The target is the plasmid replication, integration and excision activator from Pseudonocardiales.

Target sequence: MAVPRGTRFEIEHDVVFPEGAAIVGPVTPDMEYVSNEDKARGKQPKQKIDEQTGLPQWKVTVTDPSAEKDRDKSVTVTLLDRVQPVPPPAVMQGFDFRPVLFEGLTVEPRVMGEKFKYQGWALRATGMREPKGATNSRPTQNKGAGQGSSEQKAA

Starting minibinder sequence: AAELRGTLQDLLEILELLKDQINREEALAQIAEIERLLAAGDPAEQRRFIIDYLRRFRKKEARRRRRANQ

Modelled complex:
């Protein structure tokens, strides 16, 4: 093995999802497959652990909210967290569509497909946030001069 | 820089593995471009290629899912 496999390229959320991202469906644990032979021995499926970070793996389905009218699921993102990540709120009650900003996003080239193989990408993140105002909006998340409150106190 | 080079090397390895299962002429062209990028060693050019390559995959994946749903 000349080069370590699984090179993870750190990348900003807005670069991967320039038109935004939304979660459709639940965050679920990423479980190991257990063969019928192993089940007969009493082996239970365990949640996959990411070997590079030691963190449990979870998965979520992500779609492009600004894509064509077809809102079908488009990509799986693996979440790395000791506890089940909590997705941001849905845009409205009864409509499972949750705009999201991924933190700690990385991409890794992978071979994908079952019958017909193709080059794809594994997407991983370490956190999720509500996309609060566009990233080009830098006002005052700290509440009008928010960061200044500590500075003003020091002065 | 090391992750950019590692990502390009991983892409190269995958394309070599799959070149006979996909459009061989296109795969060989991508391999040659990746080899050029690795030899040039310019991180900005390497990053731009990787991002463009990822974005093309996302477009193809969205189209593939729409066809499967019809």
């Amino acid at each position: 093995m000349a080069v370590p496999r699984g090179t993870r390229f750190e990348i900003e959320h807005d670069v991967v999802f320039p038109e935004g991202a939304a979660i459709v469906g639940p965050v679920t644990p990423d479980m190991e497959y257990v063969s019928n032979e192993d089940k007969a021995r009493g082996k239970q499926p365990k949640q996959k652990i990411d070997e590079q970070t030691g963190l449990p793996q979870w998965k979520v389905t992500v779609t492009d909210p600004s894509a064509e009218k077809d809102r079908d699921k488009s990509v799986t993102v693996t979440l790395l967290d000791r506890v089940q990540p909590v997705p941001p709120p849905a845009v409205m009650q009864g409509f499972d569509f949750r705009p999201v900003l991924f933190e700690g996003l990385t991409v890794e080239p992978r071979v994908m497909g079952e019958k017909f193989k193709y080059q794809g990408w594994a997407l991983r993140a370490t956190g999720m946030r509500e996309p609060k105002g566009a990233t080009n909006s830098r006002p005052t998340q700290n509440k009008g001069a928010g960061q200044g409150s500590s500075e003003q106190k020091a002065a | 820089a090391a992750e950019l080079r590692g990502t390009l090397q991983d892409l190269l390895e995958i394309l070599e593995l799959l070149k006979d299962q996909i459009n061989r002429e296109e795969a060989l062209a991508q391999i040659a471009e990746i080899e050029r990028l690795l030899a040039a060693g310019d991180p900005a050019e390497q990053r731009r290629f990787i991002i463009d390559y990822l974005r093309r995959f996302r477009k193809k994946e969205a189209r593939r899912r729409r066809r499967a749903n019809q």

Every structure and binding outcome described here is a computed prediction, and none has been measured.

Binder Arg65, in helix 3, lies against target Lys73 and hydrogen-bonds to the backbone of target Ser74. Would the Arg65→Ser mutant be preferred over the starting sequence, our working design?

Prediction: No; neither binds appreciably better. Serine makes no lasting contact, while binder Glu61 gains a hydrogen bond to target Tyr118. The arginine's contacts seem dispensable or easily compensated.

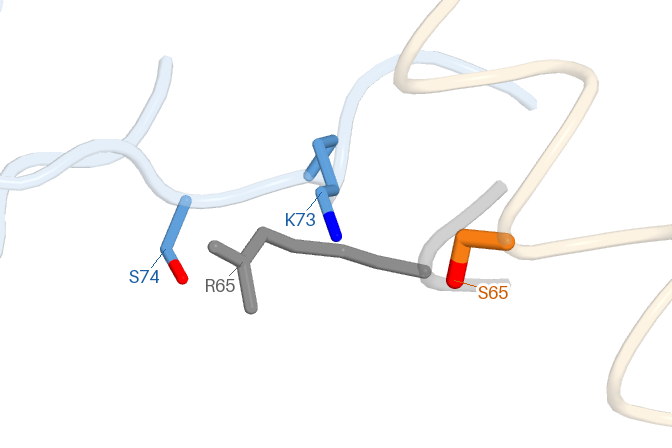
Arg65→Ser beside target Lys73 and Ser74, with the old side chain in gray, the new one in orange and target residues in blue. Here and below, any dashes link polar atoms that lie close in one sampled model; the text follows the consensus of the predictions, so the two can differ.

Binder Leu54, midway along helix 3, rests against target Val16 and Trp121. Does Leu54→Asp improve complementarity at the interface?

Prediction: No, binding worsens greatly. The mutant cannot be placed reliably on the target. The likely cause is the cost of burying a charged carboxylate among nonpolar side chains.

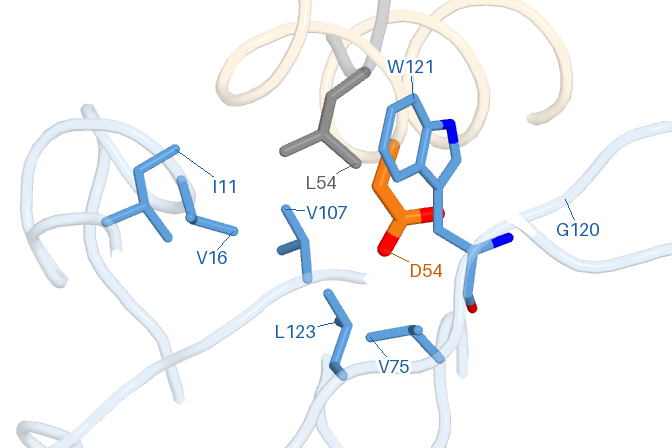
Leu54→Asp laid onto the working design's pose, among target residues including Ile11, Val16, Val107 and Trp121.

Leu54→Met offers the same target pair, Val16 and Trp121, a longer and more flexible side chain. Is this mutant worth pursuing?

Prediction: Not for binding, which is about unchanged. Methionine also reaches target Ile11 and Val107, but binder Tyr53 and Phe57 each give up some packing. The site appears to accept another nonpolar residue of similar volume.

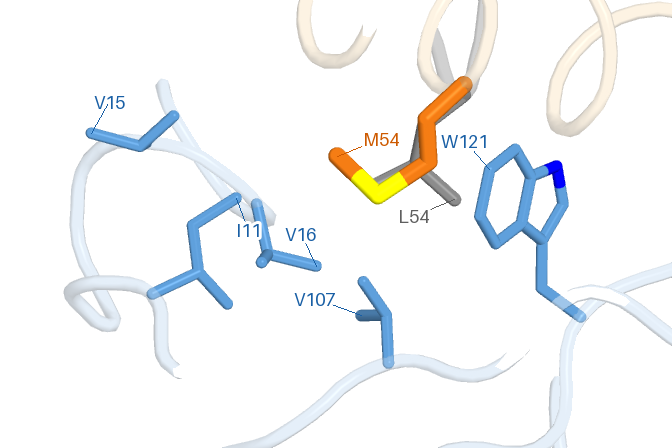
Leu54→Met with target Ile11, Val15, Val16, Val107 and Trp121.

Binder Arg47, earlier in helix 3, leans on target Phe9. Does combining Arg47→His with Leu54→Asp, at the site facing target Val16 and Trp121, enhance binding?

Prediction: No, it sharply reduces binding. Histidine still meets Phe9, and aspartate touches target Ile11 and hydrogen-bonds to Trp121. That bond probably cannot repay the cost of stripping water from the charge. Leu54→Asp alone already causes a large predicted loss, so the histidine's effect is unclear.

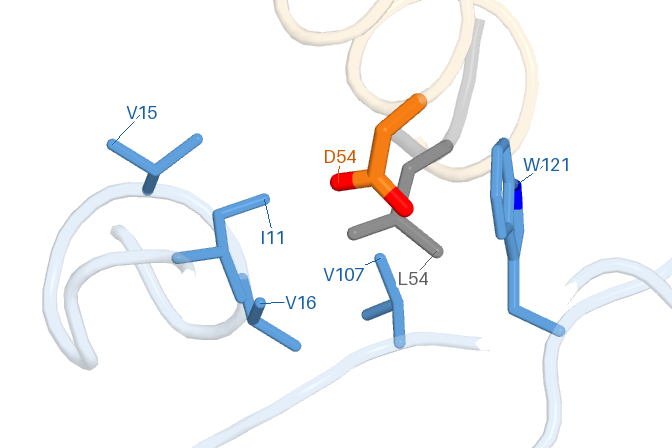
Leu54→Asp in the double mutant, with target Ile11, Val15, Val16, Val107 and Trp121.

In helix 1, binder Glu3 sits near the like charge of target Glu10, and binder Leu18 covers target Lys117, Tyr118 and Gln119. How do Glu3→Lys and Leu18→Met together affect the thermodynamic favourability of binding?

Prediction: It goes down. Lysine forms a salt bridge with target Glu10 and touches target Thr7, while methionine trades target Gln119 for Val111. These contacts do not explain the loss, and neither replacement is tested alone.

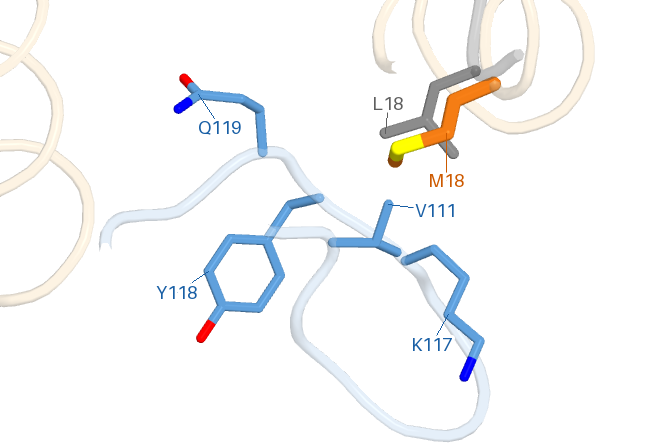
Leu18→Met with target Val111, Lys117, Tyr118 and Gln119.

Return to binder Arg65, beside target Lys73 and Ser74. Would Arg65→Gln, polar but uncharged, be preferred over the working design?

Prediction: No; the two bind about equally. Glutamine only grazes target Asp72, and binder Glu61 again bonds to target Tyr118. As with serine, the interface seems to manage without the arginine.

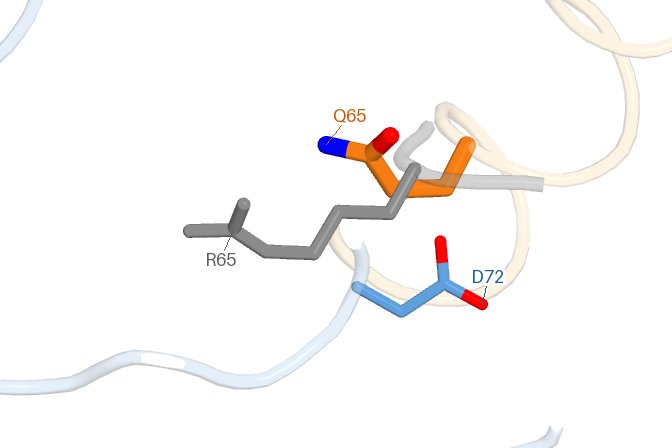
Arg65→Gln near target Asp72, with the earlier binder laid onto the new pose.

Binder Phe57, in helix 3, spreads its ring across target Tyr118, Gly120 and Trp121. Does Phe57→Ile improve the fit?

Prediction: No, binding is essentially unchanged. Isoleucine settles against target Gln119 and Trp121, which suggests that an aromatic ring is not required here.

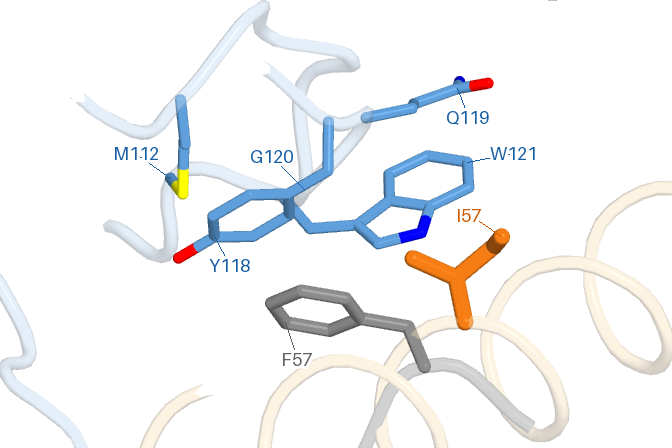
Phe57→Ile with target Met112, Tyr118, Gln119, Gly120 and Trp121.

Leu54→Phe puts an aromatic ring where the binder's leucine meets target Val16 and Trp121. Is this mutant worth pursuing?

Prediction: Yes, it binds better, and it becomes the working design. Phenylalanine keeps those partners and extends to target Val107 and Leu123. Its broad, rigid ring probably fills this hydrophobic pocket more fully than leucine or methionine does.

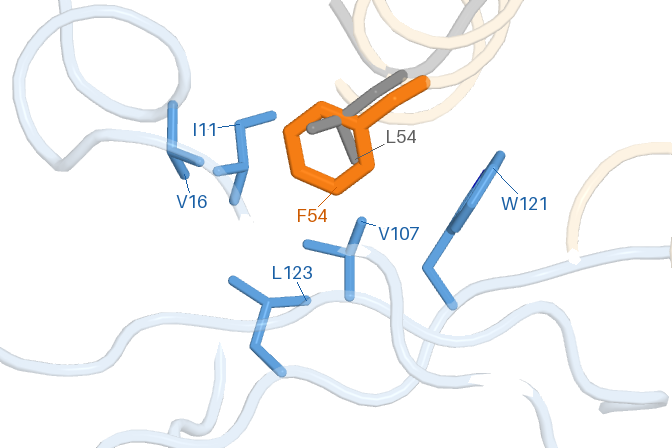
Leu54→Phe with target Ile11, Val16, Val107, Trp121 and Leu123.

In helix 1, binder Leu4 touches target Phe9. Binder Asp10 lies against target Pro4 and Pro109 and hydrogen-bonds along the target loop from Arg5 to Thr7. Does Leu4→Asp with Asp10→Pro enhance binding?

Prediction: No, it reduces binding. The binder shifts, with Asp4 just brushing target Arg8 and Pro10 resting on target Thr7. Lost hydrogen bonds, lost nonpolar contact and proline's strain on the helix could each contribute.

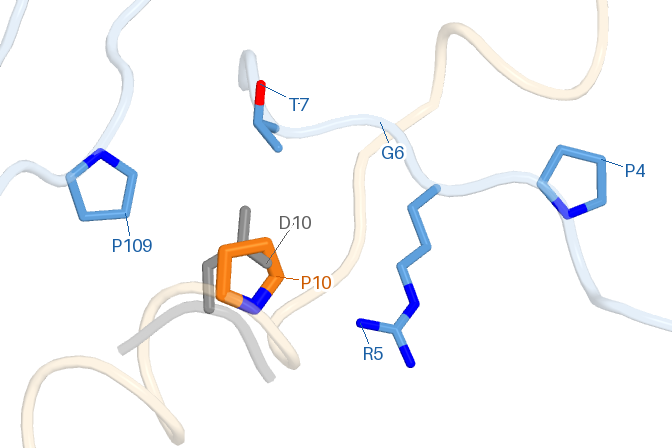
Asp10→Pro with target Pro4, Arg5, Gly6, Thr7 and Pro109.

Binder Phe54 sits among target Val16, Val107, Trp121 and Leu123. How does Phe54→Ser affect the favourability of binding?

Prediction: It falls steeply, and no trustworthy bound arrangement emerges. A small polar residue presumably leaves the pocket unfilled. Since serine is neutral, avoiding charge is apparently not enough at this position.

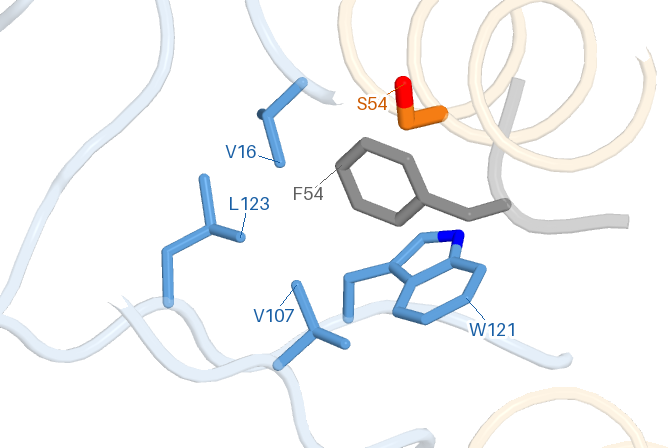
Phe54→Ser with target Val16, Val107, Trp121 and Leu123.

Binder Ala40, in helix 2, has no stable contact with the target, while Ala62, in helix 3, touches target Asp72. Would a mutant with Ala40→Gly and Ala62→Ser be preferred over the working design?

Prediction: No; neither design has a clear edge. Neither new residue holds on to the target, so both positions seem peripheral to binding.

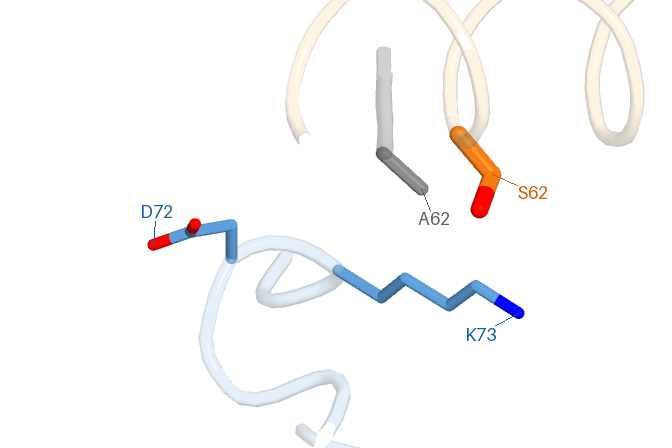
Ala62→Ser with target Asp72 and Lys73.

Binder Leu4 meets target Phe9, and binder Arg55, in helix 3, hydrogen-bonds to the backbone of target Val15. Do Leu4→Phe and Arg55→Pro improve complementarity?

Prediction: No, binding worsens. Phe4 stays on Phe9, but Pro55 only skims target Trp121. The binder moves, and its Arg58 loses a hydrogen bond to the backbone of target Val16. Proline may distort the helix next to Phe54, though the two replacements cannot be separated.

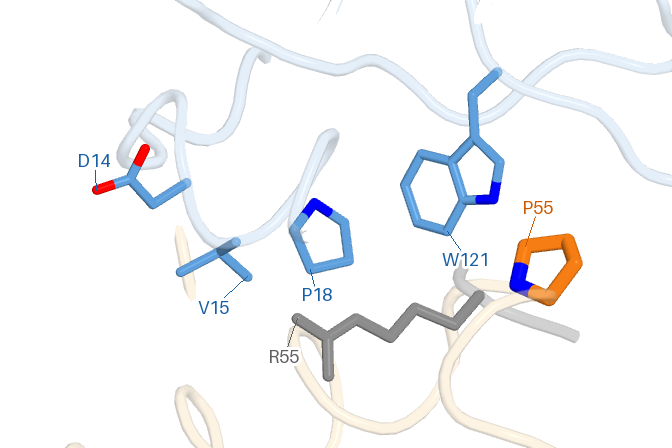
Arg55→Pro with target Asp14, Val15, Pro18 and Trp121.

Binder Ile50, in helix 3, also presses against target Phe9. Is Ile50→Trp worth pursuing?

Prediction: No, it binds much worse. Tryptophan contacts target Val15 and Trp121 instead, and the binder repositions, pulling its Leu4 off Phe9. The indole is probably too bulky for the space isoleucine occupies.

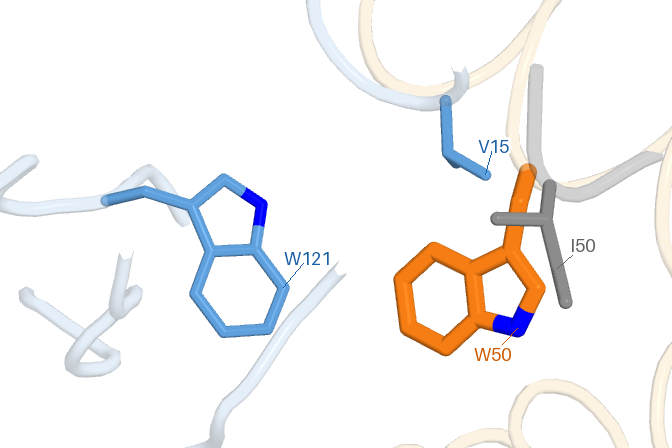
Ile50→Trp with target Val15 and Trp121, the earlier binder laid onto the new pose.

Binder Ile14, in helix 1, nestles among target Pro4, Pro109, Arg110, Val111 and Gln119, while binder Arg65 engages target Ser74. Does Ile14→Phe with Arg65→Thr enhance binding?

Prediction: No, it greatly reduces binding. Phe14 keeps the same neighbours, Thr65 touches target Asp72, and binder Thr7 and Asp10 lose some packing. Because other replacements at 65 are tolerated, crowding by the ring at 14 is the likelier cause, although no mutant isolates it.

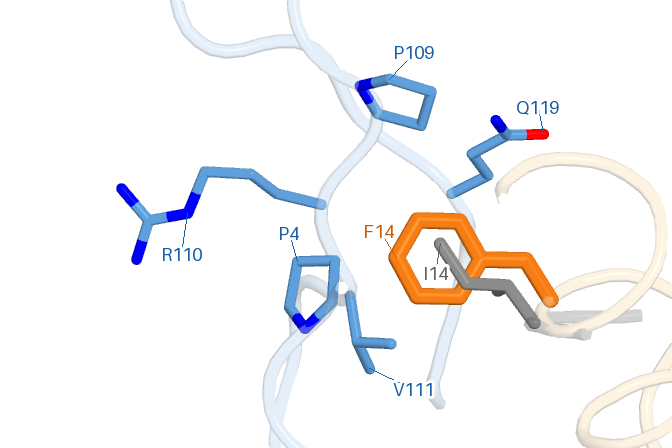
Ile14→Phe with target Pro4, Pro109, Arg110, Val111 and Gln119.

Binder Ala1, at the chain's tip, makes no persistent contact, and binder Arg64, in helix 3, lies along target Tyr118. How do Ala1→Asn and Arg64→Tyr affect the favourability of binding?

Prediction: It goes up, and both replacements join Phe54 in the working design. Tyrosine contacts target Phe116 as well as Tyr118, while Asn1 remains unengaged. The aromatic cluster is a plausible explanation, but the gain is shown only for the pair.

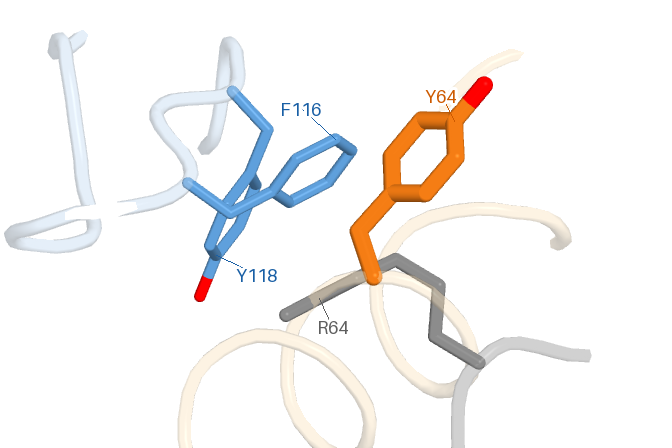
Arg64→Tyr with target Phe116 and Tyr118, the earlier binder laid onto the new pose.

Binder Ile51, in helix 3, now touches target Phe9. Would Ile51→Phe be preferred for engaging the target?

Prediction: No, the working design binds better. The ring keeps Phe9 and adds target Ile11 and Val15, so the contacts alone do not explain the loss. Touching more of the target need not mean fitting it better.

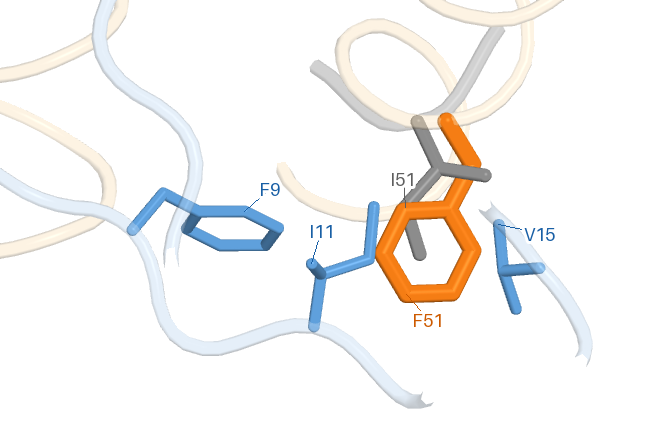
Ile51→Phe with target Phe9, Ile11 and Val15.

Binder Gln46, early in helix 3, has no regular partner on the target. Does Gln46→Met improve complementarity?

Prediction: No, binding stays about the same. Methionine finds no partner either, probably because this position is out of the target's reach.

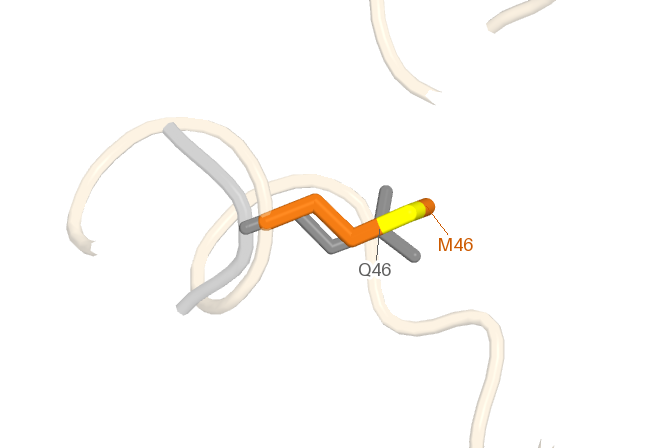
Gln46→Met, with no target residue close enough to be drawn.

In the working design, binder Phe57 rests on target Gln119. Is Phe57→Ser worth pursuing?

Prediction: Yes, it binds better, and the replacement is kept. Serine hydrogen-bonds to target Trp121. Isoleucine made little difference here in the starting design, so the gain may come from a small polar group making a bond that neither nonpolar side chain can offer.

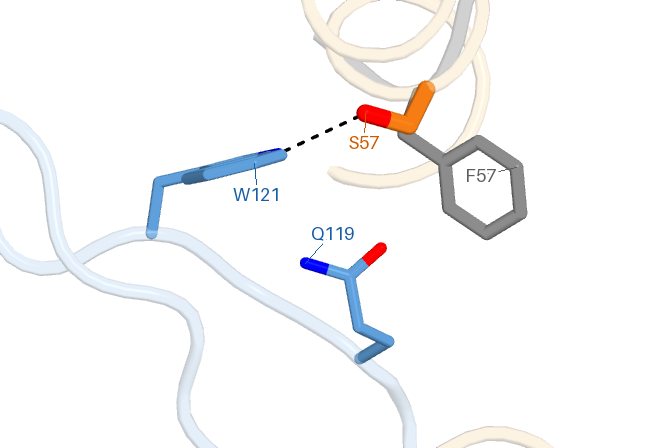
Phe57→Ser with target Gln119 and Trp121.

The best design overall carries Ala1→Asn, Leu54→Phe, Phe57→Ser and Arg64→Tyr. It is predicted to bind far better than the start, and its interface is modelled with confidence.

Final sequence: NAELRGTLQDLLEILELLKDQINREEALAQIAEIERLLAAGDPAEQRRFIIDYFRRSRKKEARYRRRANQ

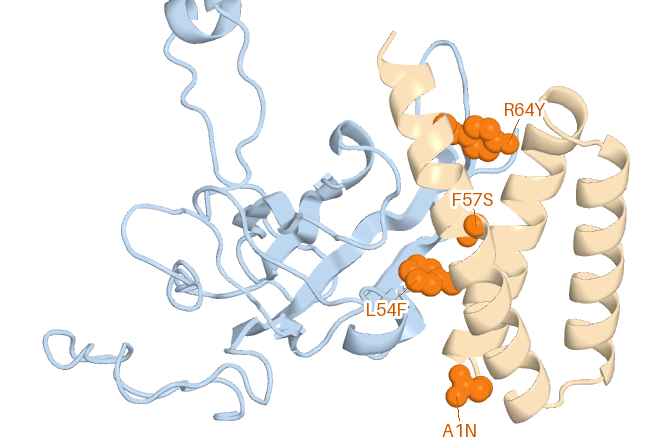
The whole final complex, with the target in pale blue, the binder in pale orange and the side chains that differ from the start as orange spheres.

What, then, does this target want from a binder? The predictions favor a largely nonpolar face built from helices 1 and 3. Binder position 54 calls for a large hydrophobic residue, with phenylalanine the best of those tried, in the pocket around target Val16, Val107 and Trp121. At 57 they favor a small hydrogen-bonding side chain, and at 64 probably an aromatic one against target Phe116 and Tyr118.

Around these, the predictions favor keeping binder Leu4, Ile50 and Ile51 on target Phe9, binder Ile14 on target Pro109 through Val111, and the hydrogen bonds from binder Asp10 and Arg58 to the target backbone. Binder positions 40, 46 and 62 tolerate the replacements tried, and 65 accepts serine or glutamine. The predictions argue against a charged or small polar residue at 54 and against aromatic bulk at 50, 51 and probably 14. Proline within either contact helix also looks best avoided, though that evidence comes only from double mutants.